Student: A phenylalanine sits among glutamates on the helical surface of this target, a DUF29 domain-containing protein from the Terrabacteria group. What does a nanobody need to fit there?

The target sequence is: MSQWKDLAMTSHYQTAIAIKNELASNHIESAQSGIEELIEALSRADKRALKSQITRLIMHIIKWKTQPEKRTPSWVYSIESARMEIQDLLADEPSLKSYLETLPDELFAKAKKLAEAEMNVKSDIANITEVELFEMEYKL

The starting nanobody is: EVKLVESGGGLVQPGGSLRLSCAASGSPIVLIREGWYRQTPGKQRDLVADITLFGSTKYGDSVKGRFTISRDNTKNTVYLQMNSLKPEDTAVYYCYGRDYKRVEYWGQGTQVTVSS

A model of the two together, with the target as the first chain:
Amino acid sequence: MSQWKDLAMTSHYQTAIAIKNELASNHIESAQSGIEELIEALSRADKRALKSQITRLIMHIIKWKTQPEKRTPSWVYSIESARMEIQDLLADEPSLKSYLETLPDELFAKAKKLAEAEMNVKSDIANITEVELFEMEYKL
Amino acid sequence: EVKLVESGGGLVQPGGSLRLSCAASGSPIVLIREGWYRQTPGKQRDLVADITLFGSTKYGDSVKGRFTISRDNTKNTVYLQMNSLKPEDTAVYYCYGRDYKRVEYWGQGTQVTVSS
């Protein structure tokens, strides 16, 4: 098993330092392997963070639509902070935008189950549109 | 500040093709809609095509089937492939984008001329 993979899973920073040291020692093929594993580790972390925020966003939109009488400033904050976190992730790593084309559909069922558990009711919501995810203004 | 810069315009024969590019640079900001408008002298800017953050596309009626919008997220660049060009496609083409705060950004425009 690649020592680069184990290092990249442990510490992105230490992996980058090790790559730098391999380059300084003229170990080009090893440094290339290290870069590839670091890229994979960073990509995995970014995708996980993005999925988490999209799930939270969908959950609160489902709650917003399902229980309009229970809307609170806390739900507005949750929607807006999820949007902000998603924007920050995408600004830092624009290649994540391609992943967004499928993620809301992939995560919808999970997010709905979590929302229903939190509300302790079933929801009739069948989908969430792009407008509802990022363009609609949610105000009390 | 976000800057949008168009390239790829020019003179082309009827029936020909052009590919416009729009590169976004400056402050790292995410556009929730981005695309292309065009304007002929004495007329308002008309939507040509846009693409949302999630990849959904919309086209003006006169360009459907001939133009294709696409995006390269790793380069922060949006493309407009224009095929089967007609003289009525002659216009200044503007790149535009809109962020999540509803602020709109416009490029300087690039001339496309379809003429024999």

Tutor: The starting design has no reliable docked position, so it offers few clues. All structures and binding changes here come from computer prediction, with no laboratory measurement. Residues are numbered sequentially along each chain, not by an antibody scheme.

Student: What does Val103Ile do in the binder's CDR3, where the valine has no established partner?

Tutor: Predicted affinity stays about level. The slightly larger isoleucine finds no consistent contact with the target, and the starting design stays.

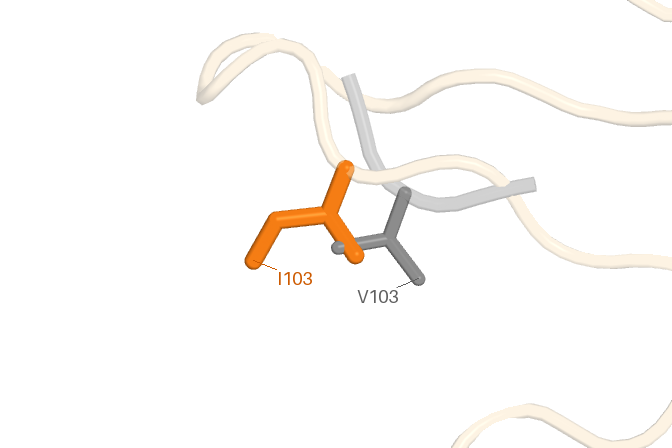
Val103Ile, with the old side chain gray and the new one orange; target residues, blue in other close-ups, are too distant to draw. Only one of the repeated predictions is pictured each time, with dashes for its possible hydrogen bonds; the description keeps to bonds found in a majority of the models.

Student: And Phe54Tyr, adding a hydroxyl to a CDR2 ring whose contacts are also unknown?

Tutor: That is a predicted loss, so phenylalanine remains. Neither version docks convincingly, which leaves the cause unclear.

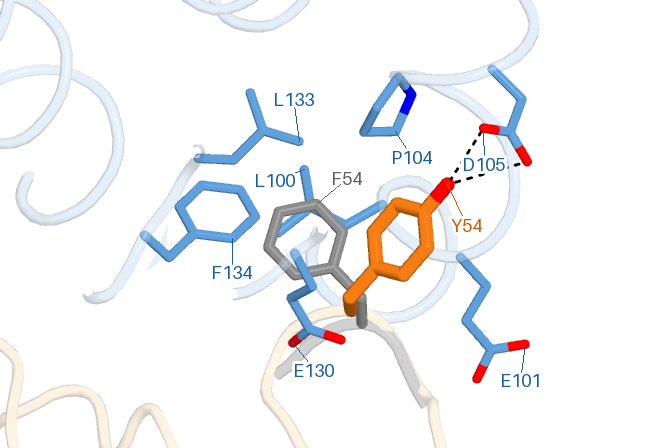
Phe54Tyr, shown with target residues including Leu100, Glu101, Glu130 and Phe134.

Student: Arg98Asn removes a positive charge from CDR3, again with no known partner. Does it matter?

Tutor: Little change in affinity is expected, and arginine is kept. The binder still has no settled position, so this says little about the arginine's value in a formed interface.

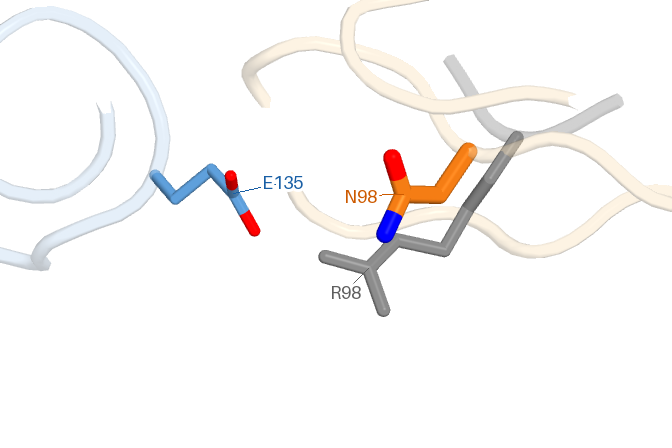
Arg98Asn, shown with target Glu135.

Student: What about Gly55Arg in CDR2? The glycine has no contacts to go on either.

Tutor: It brings a large predicted gain and becomes the best design so far. The binder now has a defined position, with its Arg55 lying against target Glu101 and forming a salt bridge. Glycine has no side chain to reach that carboxylate, so the new charge pair probably helps anchor the loop.

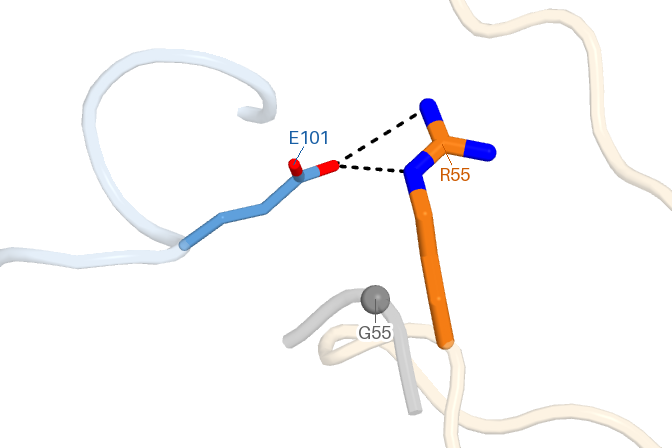
Gly55Arg, shown with target Glu101.

Student: With Arg55 carried forward, the binder's Tyr100 in CDR3 rests against target Arg83, Met84 and Gln87. How does Tyr100Leu fare?

Tutor: Predicted binding is much the same, so tyrosine stays. The leucine touches target Arg83, Ile86, Gln87 and Phe134, and its backbone hydrogen bonds to Gln87. Elsewhere, binder Arg102 pairs with target Glu80, and the backbones of binder Leu53 and Phe54 bond to target Glu130. However, binder Val30 leaves target Gln87, and binder Ser56 loses its hydrogen bond to Glu130. These exchanges may cancel out.

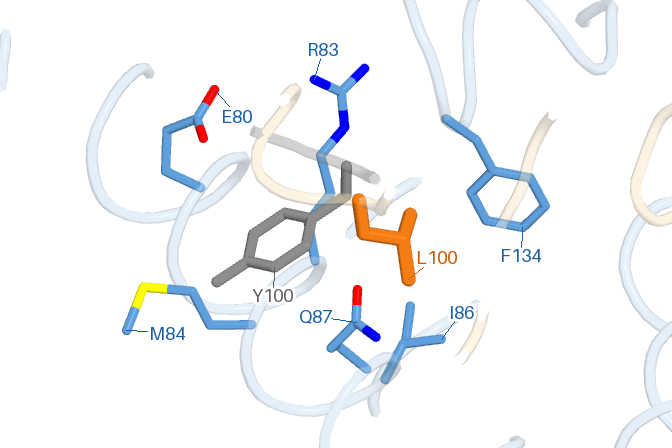
Tyr100Leu, shown with target residues including Arg83, Met84, Ile86, Gln87 and Phe134.

Student: In CDR2, Leu53 leans on the target's Leu100. What happens with Leu53Asn?

Tutor: It is expected to reduce affinity sharply, and the docking becomes uncertain. Asparagine is close to leucine in size but polar, so it probably makes a poor partner for that hydrocarbon side chain.

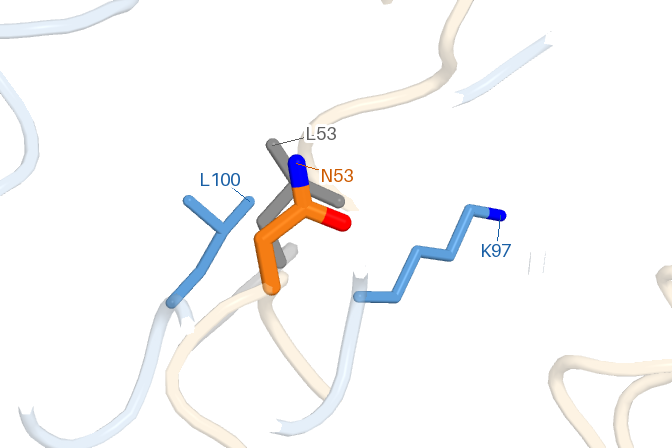
Leu53Asn, shown with target Lys97 and Leu100.

Student: Arg33 in CDR1 forms a salt bridge with target Glu135. How does Arg33Lys compare?

Tutor: The predicted loss is large, and no dependable placement remains. Both residues are positive, so charge alone seems insufficient. Arginine's longer reach and its ability to offer a carboxylate two hydrogen bonds may be what counts.

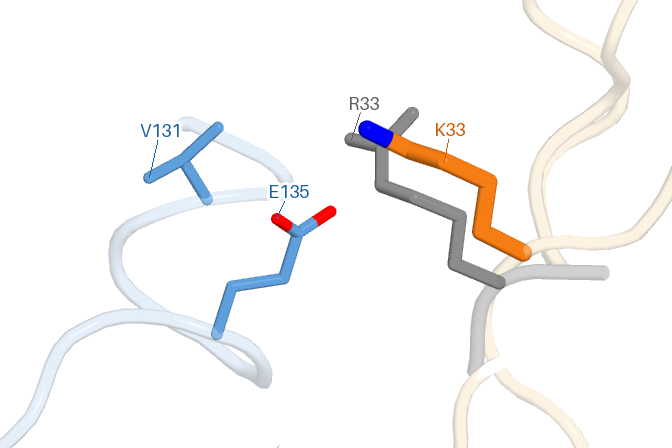
Arg33Lys, shown with target Val131 and Glu135.

Student: Also in CDR1, Pro28 just grazes target Ala91. What does Pro28Ala do?

Tutor: It leaves predicted affinity essentially unchanged and is not adopted. Alanine only brushes target Gln87 and Ala91, suggesting a peripheral position that contributes little with either residue.

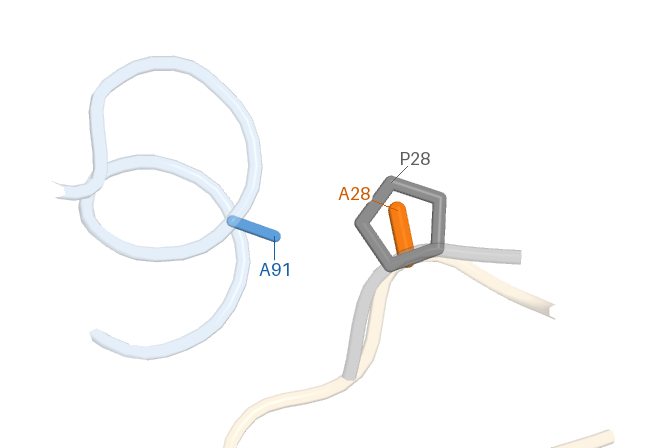
Pro28Ala, shown with target Ala91.

Student: Back at the binder's Tyr100, against target Arg83, Met84 and Gln87, what about Tyr100Asn?

Tutor: A large predicted loss follows, and the binder no longer settles in one place. Tyrosine and leucine both offer a broad nonpolar surface, which a short, polar asparagine probably cannot replace.

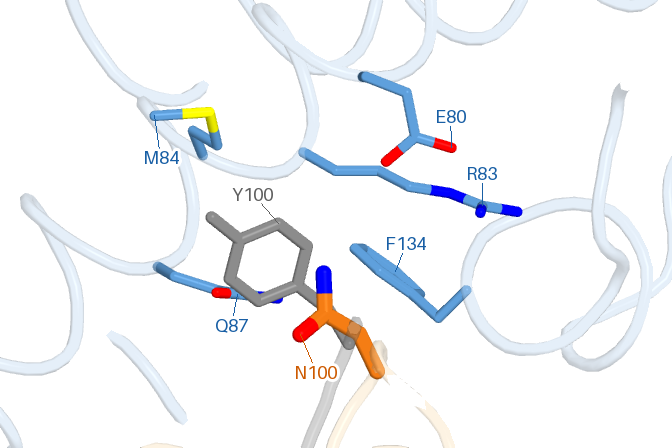
Tyr100Asn, shown with target residues including Arg83, Met84 and Gln87.

Student: Thr52 in CDR2 sits against target Glu130 and hydrogen bonds to it. What comes of Thr52Ile?

Tutor: This substitution is expected to reduce affinity greatly, leaving no trustworthy arrangement of the pair. Isoleucine keeps threonine's branching but lacks its hydroxyl, so it probably trades a hydrogen bond for extra hydrocarbon beside a charge.

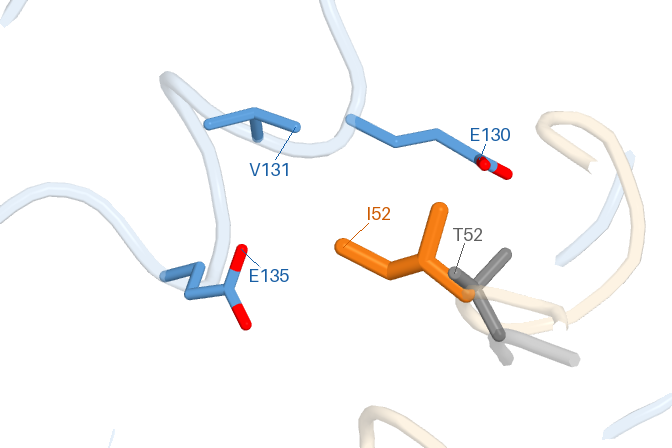
Thr52Ile, shown with target Glu130, Val131 and Glu135.

Student: Leu53Phe puts an aromatic ring where the binder's leucine meets target Leu100. How does that design do?

Tutor: It shows a steep predicted loss, with no clear docking. Being hydrophobic is apparently not enough, and the wider, rigid ring may not fit where the branched leucine does.

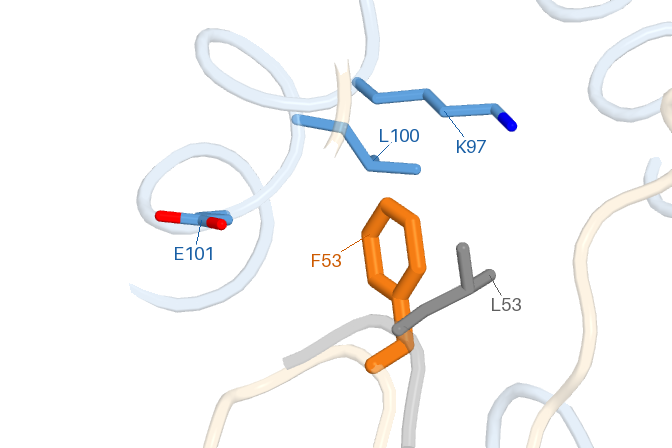
Leu53Phe, shown with target Lys97, Leu100 and Glu101.

Student: And Leu53Gly, removing the side chain that touches target Leu100?

Tutor: Here too the predicted loss is large and the placement unresolved. Glycine gives up the nonpolar contact and may also loosen the loop. The best design so far still carries only Gly55Arg.

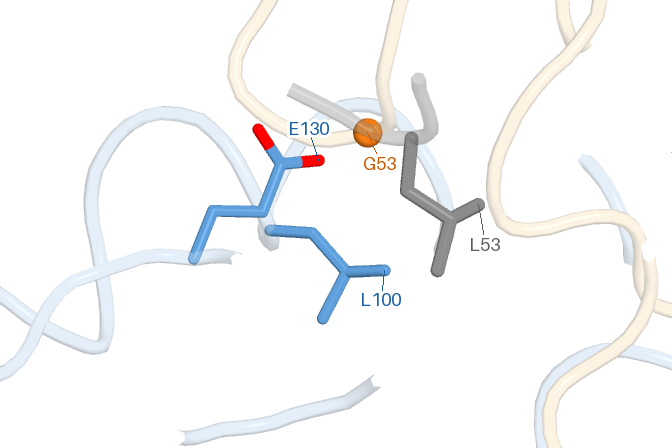
Leu53Gly, shown with target Leu100 and Glu130.

Student: The binder's Phe54 now lies across target Leu100, Glu101, Pro104, Glu130 and Phe134. What does Phe54Gln do?

Tutor: It is expected to reduce affinity substantially, and its contacts cannot be reliably assigned. A polar amide probably suits the target's leucine, proline and phenylalanine poorly. The earlier loss with tyrosine is also compatible with a dislike of polar groups here, though that comparison lacks a firm structure.

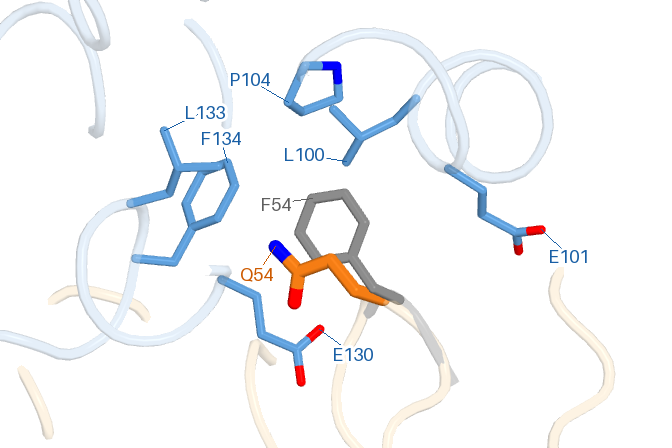
Phe54Gln laid onto the earlier design's pose, with target residues including Leu100, Pro104 and Phe134.

Student: Starting from those same phenylalanine contacts, what about Phe54Leu?

Tutor: That is expected to enhance affinity, and it joins Gly55Arg in the best design so far. Leucine gives up target Pro104 but keeps the other neighbors. The backbones of binder Leu53 and Leu54 now hydrogen bond to target Glu130, while binder Ser56 loses its bond there. Leu53 also reaches target Leu90. A smaller side chain that remains nonpolar may let CDR2 seat more snugly.

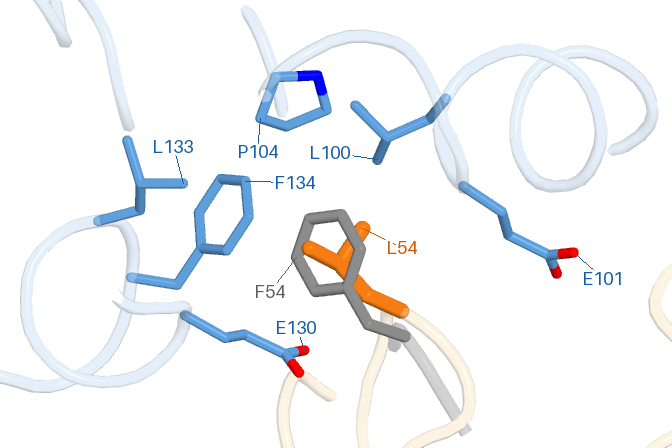
Phe54Leu, shown with target residues including Leu100, Glu101, Glu130 and Phe134.

Student: In that design, binder Tyr100 still meets target Arg83, Met84 and Gln87. What is the effect of Tyr100Phe?

Tutor: A predicted gain, so it is carried forward too. The ring keeps target Arg83 and Gln87 and exchanges Met84 for Ile86 and Phe134, while binder Val30 loses touch with target Lys97. Without the hydroxyl, the ring may settle more easily against nonpolar neighbors. Leucine reaches the same residues without a gain in the earlier background, so the contacts alone do not explain the result.

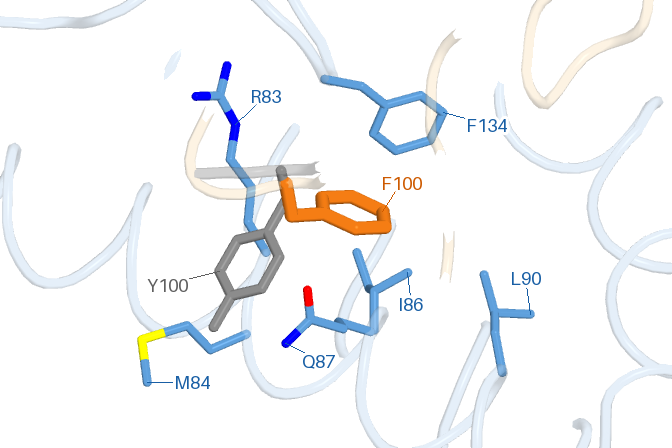
Tyr100Phe, shown with target residues including Arg83, Ile86, Gln87 and Phe134.

Student: Binder Leu53 now nestles among target Leu90, Lys97, Leu100 and Phe134, with its backbone bonded to Glu130. How does Leu53Tyr turn out?

Tutor: It gives a large predicted loss. Tyrosine keeps target Lys97, Leu100 and the Glu130 bond, and adds a hydrogen bond to the Lys97 backbone, but loses Leu90 and Phe134. Binder Leu54 also slips off target Leu100, and binder Asn73 off target Lys97. New contacts from binder Arg33 to target Glu135, and from binder Phe100 to target Gln87 and Leu90, apparently do not compensate. As with phenylalanine at position 53, the ring probably has an unsuitable shape.

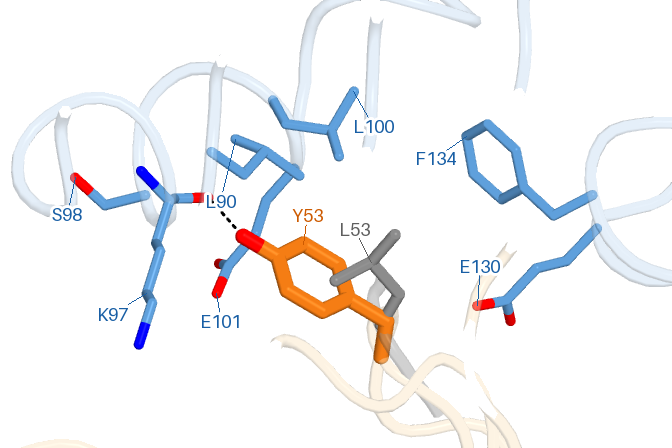
Leu53Tyr, shown with target residues including Leu90, Lys97, Leu100 and Phe134.

Student: Which design is best overall?

Tutor: The one combining Gly55Arg, Phe54Leu and Tyr100Phe. It has a confidently modelled interface and a large predicted gain over the start.

Its sequence is: EVKLVESGGGLVQPGGSLRLSCAASGSPIVLIREGWYRQTPGKQRDLVADITLLRSTKYGDSVKGRFTISRDNTKNTVYLQMNSLKPEDTAVYYCYGRDFKRVEYWGQGTQVTVSS

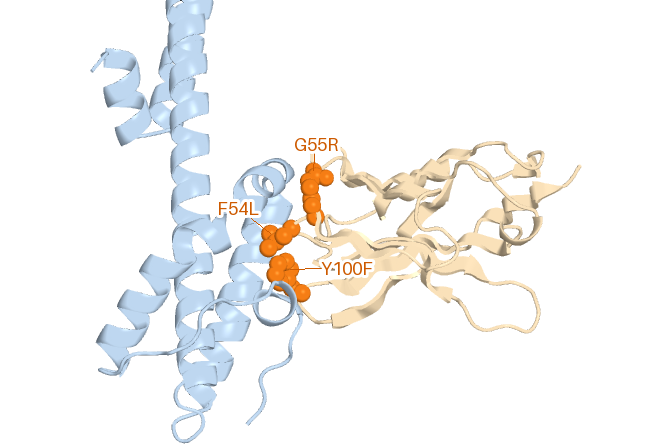
The whole final complex, with the target pale blue, the binder pale orange and the side chains that differ from the start as orange spheres.

Student: So what does this target want from a binder?

Tutor: The predictions favor a closely fitted nonpolar center, with partners for the surrounding glutamates. In the center, leucines at binder positions 53 and 54 together cover target Leu90, Leu100 and Phe134, while phenylalanine at binder position 100 meets target Ile86 and Phe134.

Around them, the predictions favor binder Arg55 for target Glu101, binder Arg33 for target Glu135, and the hydroxyl of binder Thr52 for target Glu130. The final model also has salt bridges from binder Arg71, Arg98 and Arg102 to target Glu101, Glu135 and Glu80, respectively, though no substitution tests them in a docked design.

They disfavor aromatic rings, asparagine or glycine at binder position 53, glutamine or tyrosine at 54, and asparagine at 100. They also warn against substitutions that look mild but alter how a glutamate is held, such as lysine at 33 or isoleucine at 52.